# A nanobody against a Tremellomycetes cupin type-2 domain-containing protein

The starting design is a nanobody that lays its CDR3 loop along a strand of the target, a cupin type-2 domain-containing protein from Tremellomycetes. All structures and binding changes here are computed predictions, unconfirmed by measurement.

Target: MSTPEPASRYITGHDQEGRAVFQFEGPIEYTSIREKSGRDALFGVAWKNDGFPVDNQIDIDQAVKGGPIHNEKGTIVRIVEFPPQSSSPAHRTVSLDYGIMVSGIVHLELEDGDERRLVPGDIAVQRGTVHTWHNRTDEYARMVFVLVAAKPVIINGQALGDNWE

Starting design: QVQLVESGGGLVQAGGSLRLSCAASGFENDVWRMEWYRQAPGKEREGVARIKIDGHGTRYADSVKGRFTISRDNAKNTVYLQMNSLKPEDTAVYYCNVLELVGPFIAYRYWGQGTQVTVSA

Predicted starting complex, target first:
């Protein structure tokens, strides 16, 4: 079982004359959680920006190793390599999450074991819900997540905030 | 090193009971979830029951609800499956697995070798 090759990112911008250029690019730098048999979990950030509408004149590469899953001030684009036989424990982020299935097979579990299987090309849109991702296969699975800052959902006077179980 | 030791399988007549055990050891981190799966001949492996580390969040497959009960002994790091009112359809190899929590974002699954349960008519 080999570790997947890092995905690359290509971030465009403008030169002084307003021409489109590639401004930042190359392999996404992964942060890893090590596992003794070599099934490391791999996490990367492709881009992060603050505000809405976005200011495309800010020439700052905010993608960094580690840090919060979502951006409370805007948007973050993440890539996740789910190792074989692994799960992301049940958690909530206060965000609107677009989860794009890229390779492999995962299951998205909500409350009470309610699950849906995702194959490449499927899209999960998570509206601040507690969820678990499962990779029950013997292959790595890759997903890309676009997380957008969102208001917390209010139930019975209580905000449903960031949470890990 | 991680070890999962399953026991309690065997041959039983329909309507009978068995209690499966899975003792887990060798983890460096908290166990987030312990699960029982089964695989009948010619079928895919299916989830049977699960339990979280704090004893909450038990779940059962529809086919076993009301008949099977999962429990755990945290002091022994052992999960049990009490199987009552057994049917021939419950015949399968039963597998234990454990999800070791490594940081806030990932748990790694480890499987036992399985224990055979055979329910005769």
């Amino acid at each position: 079982m080999s570790t997947p090759e890092p995905a690359s990112r290509y971030i465009t911008g403008h030169d002084q004359e307003g021409r489109a250029v590639f401004q930042f690019e190359g392999p996404i730098e992964y942060t890893s959680i090590r596992e003794k048999s070599g099934r490391d979990a791999l996490f990367g950030v492709a881009w992060k920006n603050d505000g809405f509408p976005v200011d495309n004149q800010i020439d700052i590469d905010q993608a960094v190793k580690g840090g919060p899953i979502h951006n409370e001030k805007g948007t973050i684009v993440r890539i996740v390599e789910f190792p074989p036989q692994s799960s992301s424990p049940a958690h909530r982020t206060v965000s609107l999450d677009y989860g794009i299935m890229v390779s492999g097979i995962v299951h998205l579990e909500l409350e009470d074991g309610d699950e849906r299987r995702l194959v490449p090309g499927d899209i999960a849109v998570q509206r601040g819900t507690v969820h678990t991702w499962h990779n029950r296969t013997d292959e790595y699975a890759r997903m890309v997540f676009v997380l957008v800052a969102a208001k917390p959902v209010i139930i019975n006077g209580q905000a449903l905030g960031d949470n890990w179980e | 090193q991680v070890q999962l030791v399953e026991s309690g399988g065997g041959l039983v007549q329909a309507g009978g009971s068995l209690r499966l055990s899975c003792a887990a050891s060798g983890f460096e981190n908290d166990v987030w979830r312990m699960e029982w799966y089964r695989q009948a001949p010619g079928k895919e492996r299916e989830g049977v029951a699960r339990i979280k580390i704090d004893g909450h969040g038990t779940r059962y497959a529809d086919s076993v609800k009301g008949r099977f009960t999962i429990s755990r002994d945290n002091a022994k790091n052992t999960v049990y499956l009490q199987m009552n009112s057994l049917k021939p359809e419950d015949t399968a190899v039963y597998y234990c697995n454990v999800l070791e929590l490594v940081g806030p974002f990932i748990a790694y699954r480890y499987w036992g070798q399985g224990t055979q349960v055979t329910v005769s008519a």

Numbering is sequential along each chain. Binder Ala107 and Arg109 pair backbone to backbone with target Ser87 and Gln85, while binder Phe105 and Ile106 cover a hydrophobic patch around target Ile33. Binder Arg33 and Arg50 form salt bridges with target Glu109. Each trial mutates the parent, the best design so far.

## 1. Leu101Phe/Tyr108Lys

Leu101 rests on target Pro89. Tyr108 lies against target Glu35, Arg39 and Pro83 and hydrogen-bonds to the nearby backbone. The pair is predicted to be very harmful. No reliable binding arrangement emerges, perhaps because lysine puts a positive charge beside target Arg39.

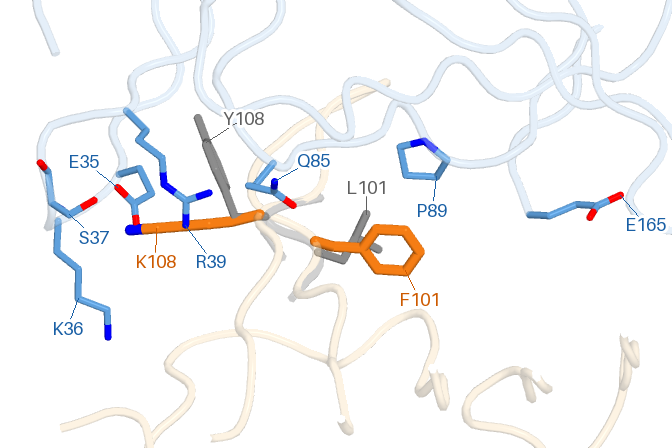
Tyr108Lys/Leu101Phe overlaid on the parent's pose, with old side chains gray, new ones orange and target residues, including Arg39 and Pro89, blue. These views use one predicted model apiece and draw its polar contacts as dashes; only those that persist from model to model count as bonds in the text.

## 2. Asp30Arg/Tyr108Leu

Asp30 has no stable contact, and Tyr108 hydrogen-bonds to the backbone of target Ile33, Arg39 and Ala41. The change is computed to be favorable and becomes the parent. Leu108 fits against target Glu35, Arg39, Pro83 and Ser86, while Arg30 only grazes target Glu165. Nonpolar packing may matter more here than the tyrosine's hydrogen bonds.

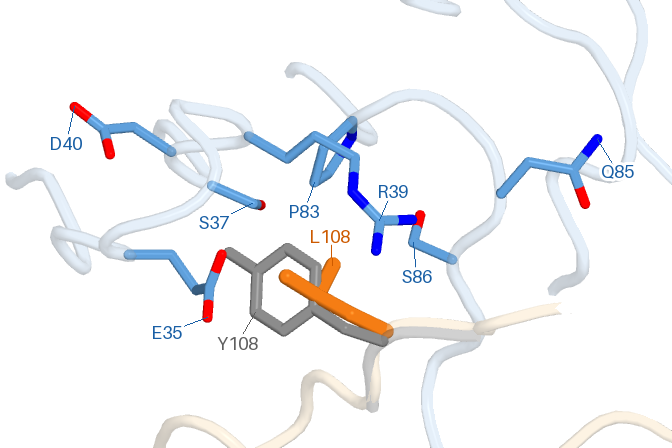
Tyr108Leu among target Glu35, Arg39, Pro83 and Ser86.

## 3. Arg50Phe/Val102Ile/Gly103Thr/Pro104Arg

Arg50 pairs with target Glu109, Val102 meets target Glu35, and Gly103 and Pro104 lie by target Ile33. By the model, this variant is more likely to bind, and all four mutations carry forward. Phe50 gives up the salt bridge, while Ile102, Thr103 and Arg104 sit against target Glu35, Ile33 and Trp164, respectively. Fuller loop packing plausibly outweighs the lost charge pair.

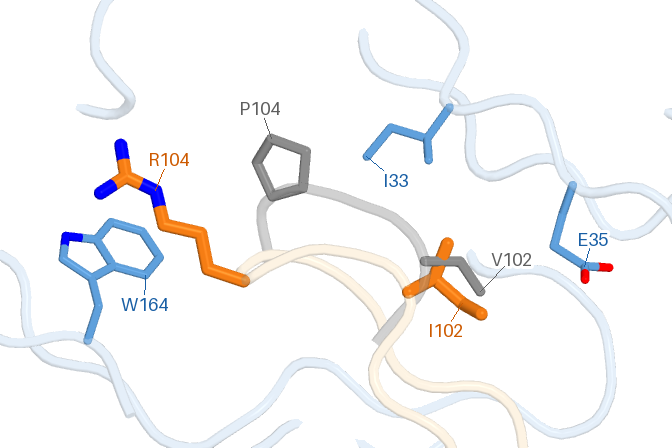
Pro104Arg/Val102Ile with target Ile33, Glu35 and Trp164.

## 4. Leu99Phe/Phe105Asn/Leu108Phe/Arg109Leu

Leu99 brushes target Ser87, Phe105 covers target Ile33, Ile69 and Trp164, and Leu108 and Arg109 both contact target Arg39. The set is computed to be strongly unfavorable. Both new rings find packing, but Asn105 only skims the surface and Leu109 loses hydrogen bonds to target Arg39, Ser87 and His134. A small polar amide probably suits the hydrophobic patch poorly.

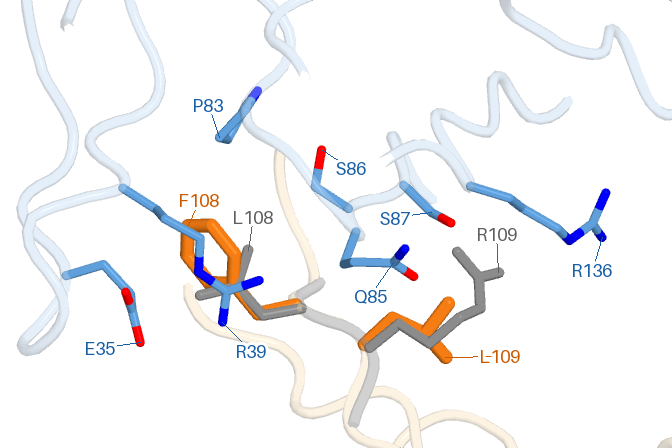
Arg109Leu/Leu108Phe near target Arg39, Gln85 and Ser87.

## 5. Leu99Pro/Arg109Gln

Leu99 makes little contact, whereas Arg109 hydrogen-bonds to target Arg39, Gln85, Ser87 and His134. The model rates binding much less likely and cannot place the nanobody with confidence. Proline may distort the base of CDR3, and glutamine lacks arginine's reach.

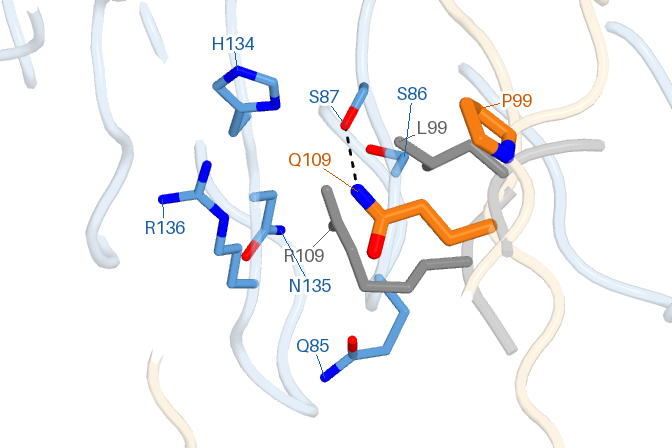
Arg109Gln/Leu99Pro near target Gln85, Ser87 and His134.

## 6. Arg104Pro/Ile106Asn/Arg109Gly/Tyr110Phe

Arg104 leans on target Trp164, Ile106 sits in the hydrophobic patch, Arg109 holds target Gln85, and Tyr110 grazes target Glu35 and Arg39. These mutations are predicted to be very harmful, leaving no dependable pose. A polar residue at 106 and a flexible glycine at 109 could both loosen the strand pairing.

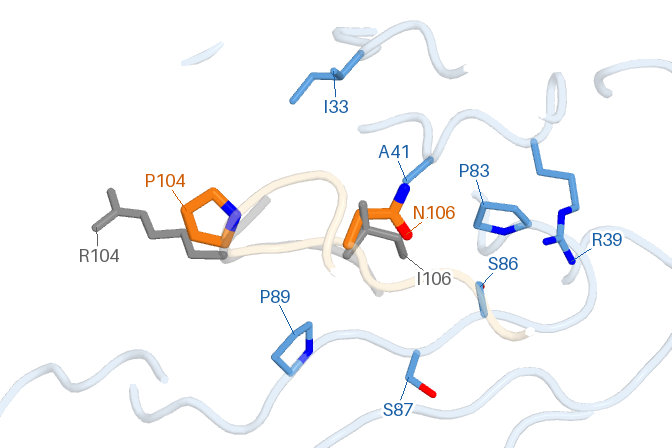
Ile106Asn/Arg104Pro with target Ile33, Ala41 and Pro83.

## 7. Ile106Met/Ala107Gln

Ile106 nestles among target Ile33, Ala41, Pro83 and Ser86, and Ala107 pairs with target Ser87. The computed effect is strongly unfavorable. Gln107 keeps the backbone bond and reaches target Pro89, which binder Trp32 and Leu101 no longer cover, so it may crowd its neighbors. Met106 also loses target Pro83 and Ser86.

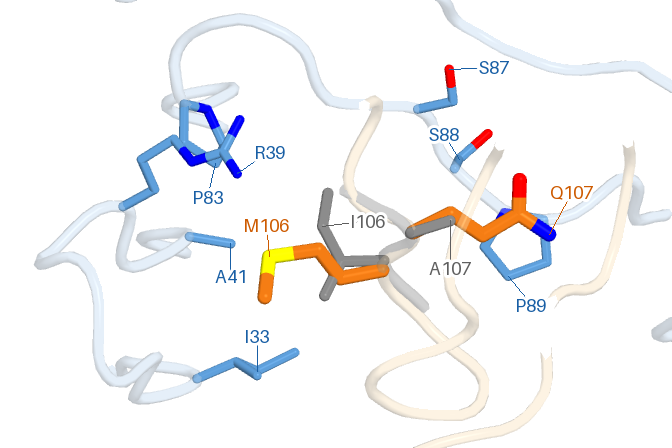
Ile106Met/Ala107Gln with target Ile33, Ser87 and Pro89.

## 8. Phe105Leu/Ala107Gly/Leu108Ile/Tyr110Lys

Phe105 covers the patch, Ala107 bonds to target Ser87, and Leu108 and Tyr110 border target Arg39. Binding becomes far less likely, by the model. Leu105 stays on the patch, but Ile108 and Arg109 lose their hold on target Arg39, now close to Lys110. Charge repulsion and glycine's flexibility are plausible causes.

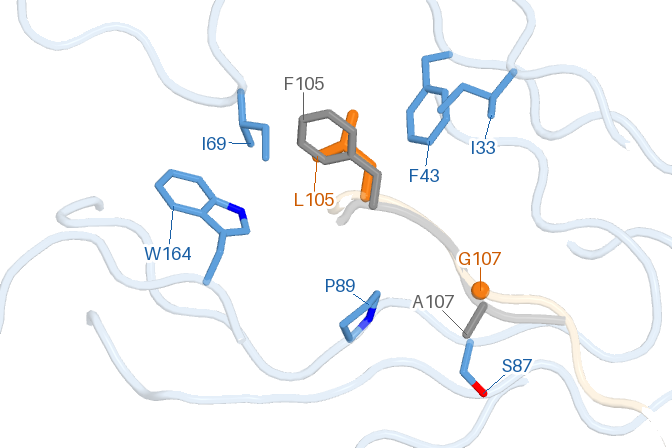
Phe105Leu/Ala107Gly with target Ile33, Phe43 and Ser87.

## 9. Ile102Tyr/Phe105Gln/Ala107His/Arg109Asp

Ile102 touches target Glu35, Phe105 occupies the patch, and Ala107 and Arg109 pair with the target strand. The combination is predicted to be very harmful. With the pose uncertain, the cause is unclear, though it again puts a polar residue at 105 and a larger one at 107.

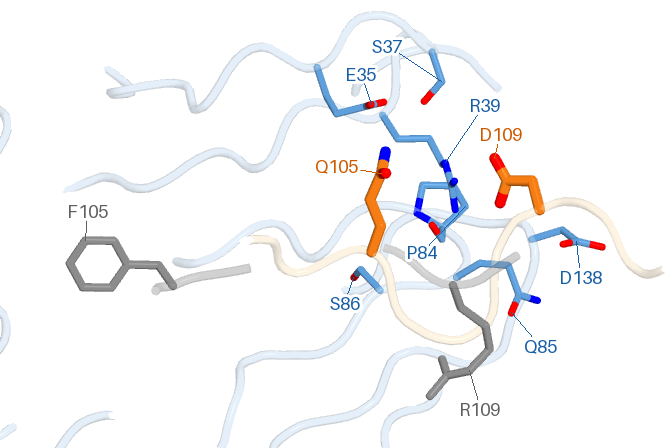
Arg109Asp/Phe105Gln overlaid on the parent's pose, with target Arg39 and Gln85.

## 10. Thr103Tyr/Ala107Asn/Leu108Lys/Arg109Asn

The old residues contact target Ile33, Ser87, Arg39 and Gln85, respectively. Replacing them is computed to be highly unfavorable, and no convincing complex forms. Rewriting the whole strand-pairing segment, including a lysine near target Arg39, may remove the loop's anchor.

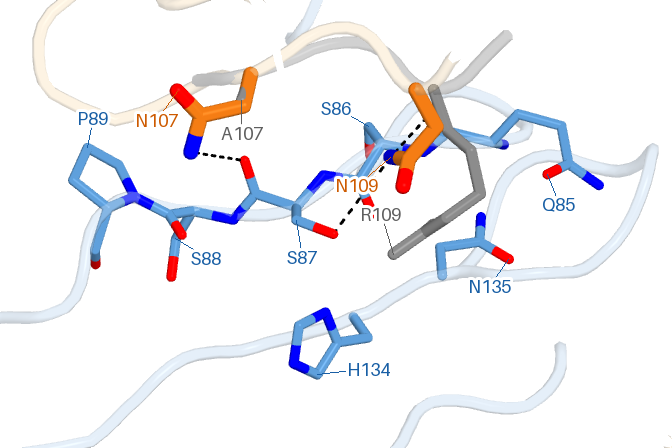
Arg109Asn/Ala107Asn near target Gln85, Ser87 and Pro89.

## 11. Leu101Ala/Arg104Asp/Ile106Phe/Leu108Tyr

Leu101 and Arg104 rest on target Pro89 and Trp164, while Ile106 and Leu108 share target Ser86. The model finds this variant much less likely to bind and gives no trustworthy pose. Phenylalanine may be too bulky at 106, and the shorter residues at 101 and 104 offer less packing surface.

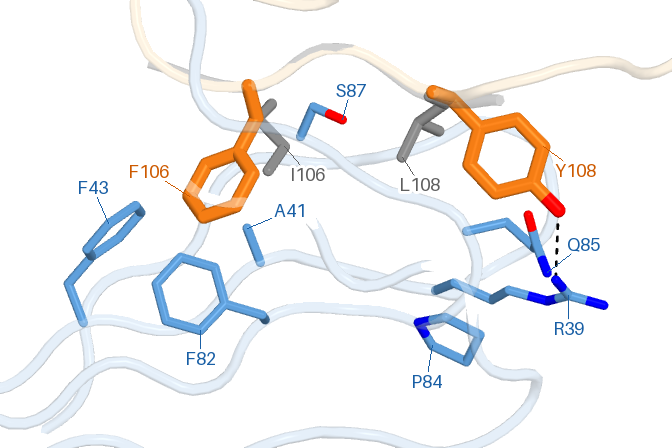
Ile106Phe/Leu108Tyr with target Arg39, Ala41 and Phe43.

## 12. Phe50Leu/Ile102Lys

Phe50 lightly touches target Glu109 and Gly113, and Ile102 lies against target Glu35. The pair is predicted to be harmless but no improvement, so the parent stays. Lys102 gains a salt bridge with target Glu35, while Leu50 has no lasting contact. Lost packing elsewhere, including binder Phe105 on target Ile33, may offset the bridge.

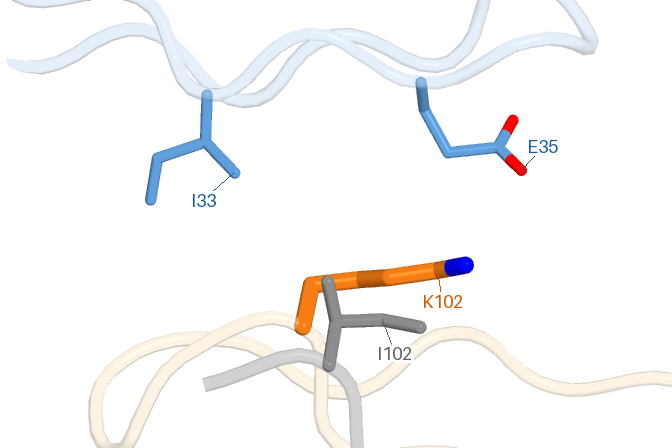
Ile102Lys beside target Ile33 and Glu35.

## 13. Leu108Gln/Arg109Phe

Leu108 contacts target Glu35, Arg39 and Ser86, and Arg109 hydrogen-bonds along and around the target strand. The result is computed to be strongly unfavorable. Phe109 packs broadly but keeps only the hydrogen bond to target Gln85, and Gln108 hardly engages. Aromatic packing apparently cannot make up for these losses.

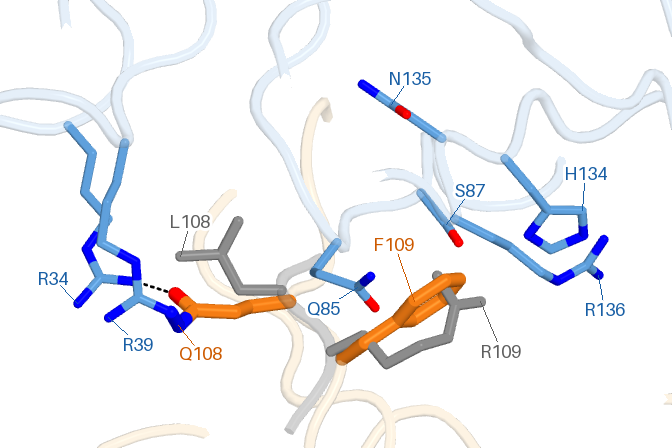
Arg109Phe/Leu108Gln near target Arg39, Gln85 and His134.

## 14. Glu28His/Phe105Leu/Leu108Lys/Tyr110Glu

Glu28 forms a salt bridge with target Lys36, Phe105 sits on the patch, and Leu108 and Tyr110 adjoin target Glu35 and Arg39. The predicted effect is very harmful. Leu105 still meets target Ile33 and Trp164, but His28 and Glu110 lose contact and Lys108 retains little. The broken bridge and lost packing at 108 are likely contributors.

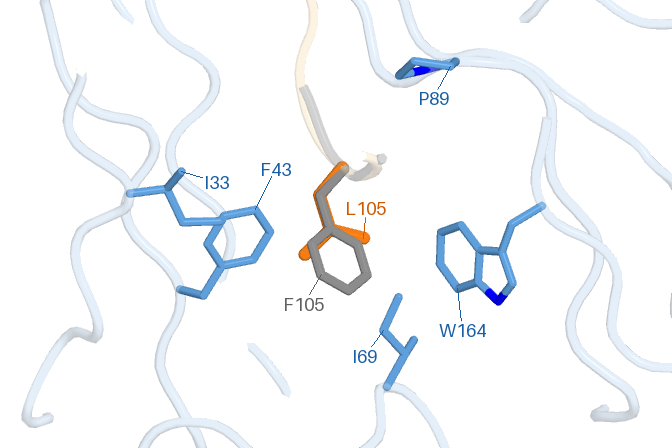
Phe105Leu with target Ile33, Ile69 and Trp164.

## 15. Lys52Tyr/Ile53Val/Phe105Leu/Ile106Leu

Lys52 forms a salt bridge with target Glu165, Ile53 has no stable contact, and Phe105 and Ile106 cover the patch. Together the mutations are predicted to be helpful and give the new parent. Leu105 trades target Ile69 for Phe43, Leu106 keeps target Ile33, Ala41 and Pro83, and binder Ala107 gains packing on target Pro89. Tyr52 loses the bridge. The leucines may seat the loop better, though no single mutation can be credited.

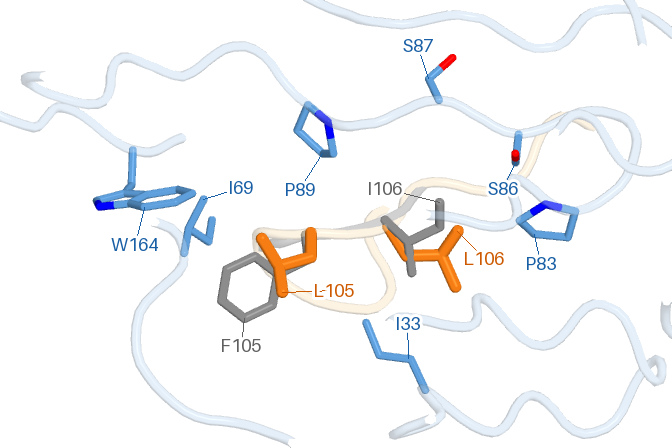
Phe105Leu/Ile106Leu with target Ile33, Pro83 and Trp164.

## 16. Tyr52Asp/Ile102Leu/Leu105Phe/Arg109Lys

Tyr52 grazes target Glu109, Ile102 meets target Glu35, Leu105 covers the patch, and Arg109 lies against target Gln85 and Arg136. By the model, binding is far less likely. Leu102 and Phe105 still pack, and Lys109 keeps the backbone bonds but no longer packs against target Arg136. Binder Arg59 loses its salt bridge to target Asp112. Asp52 may be unwelcome near this acidic surface, but the contacts do not fully explain so large a drop.

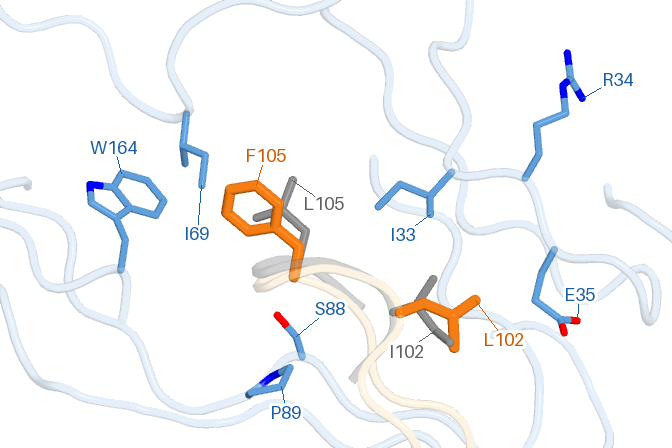
Leu105Phe/Ile102Leu with target Ile33, Glu35 and Trp164.

## What this target wants

The best design comes from trial 15 and also carries the mutations of trials 2 and 3. Its modelled interface is confident, and it is predicted to be far more likely to bind than the start.

Final design: QVQLVESGGGLVQAGGSLRLSCAASGFENRVWRMEWYRQAPGKEREGVAFIYVDGHGTRYADSVKGRFTISRDNAKNTVYLQMNSLKPEDTAVYYCNVLELITRLLALRYWGQGTQVTVSA

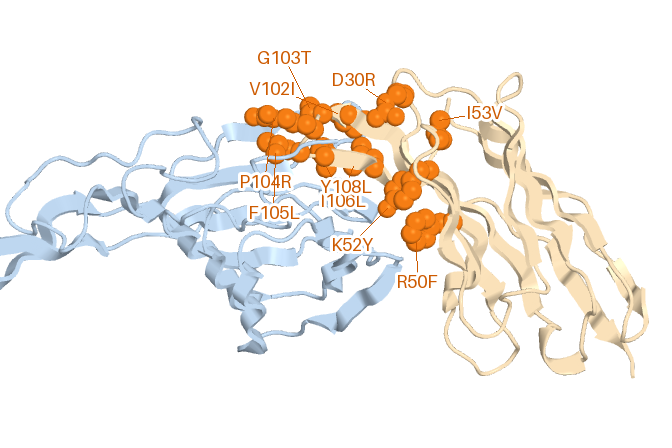
The final complex, with the target pale blue, the binder pale orange and side chains that differ from the start as orange spheres.

The predictions favor a CDR3 that pairs with the target strand at Gln85 and Ser87. Leucines at binder positions 105 and 106 suit the patch formed by target Ile33, Ala41, Phe43, Pro83 and Trp164, and another at 108 fits against target Glu35, Arg39 and Ser86. They also favor keeping the binder's small Ala107 and long Arg109: every variant replacing either fares much worse, although neither is changed alone. Around this core, binder Trp32 and Leu101 cover target Pro89, and binder Glu28, Arg33 and Arg59 form salt bridges with target Lys36, Glu109 and Asp112.

Binder positions 50 and 102 appear more tolerant. As far as combined mutations can show, the predictions disfavor polar residues at 105, 106 and 108, bulk at 107, and lysine at 108 or 110 beside target Arg39.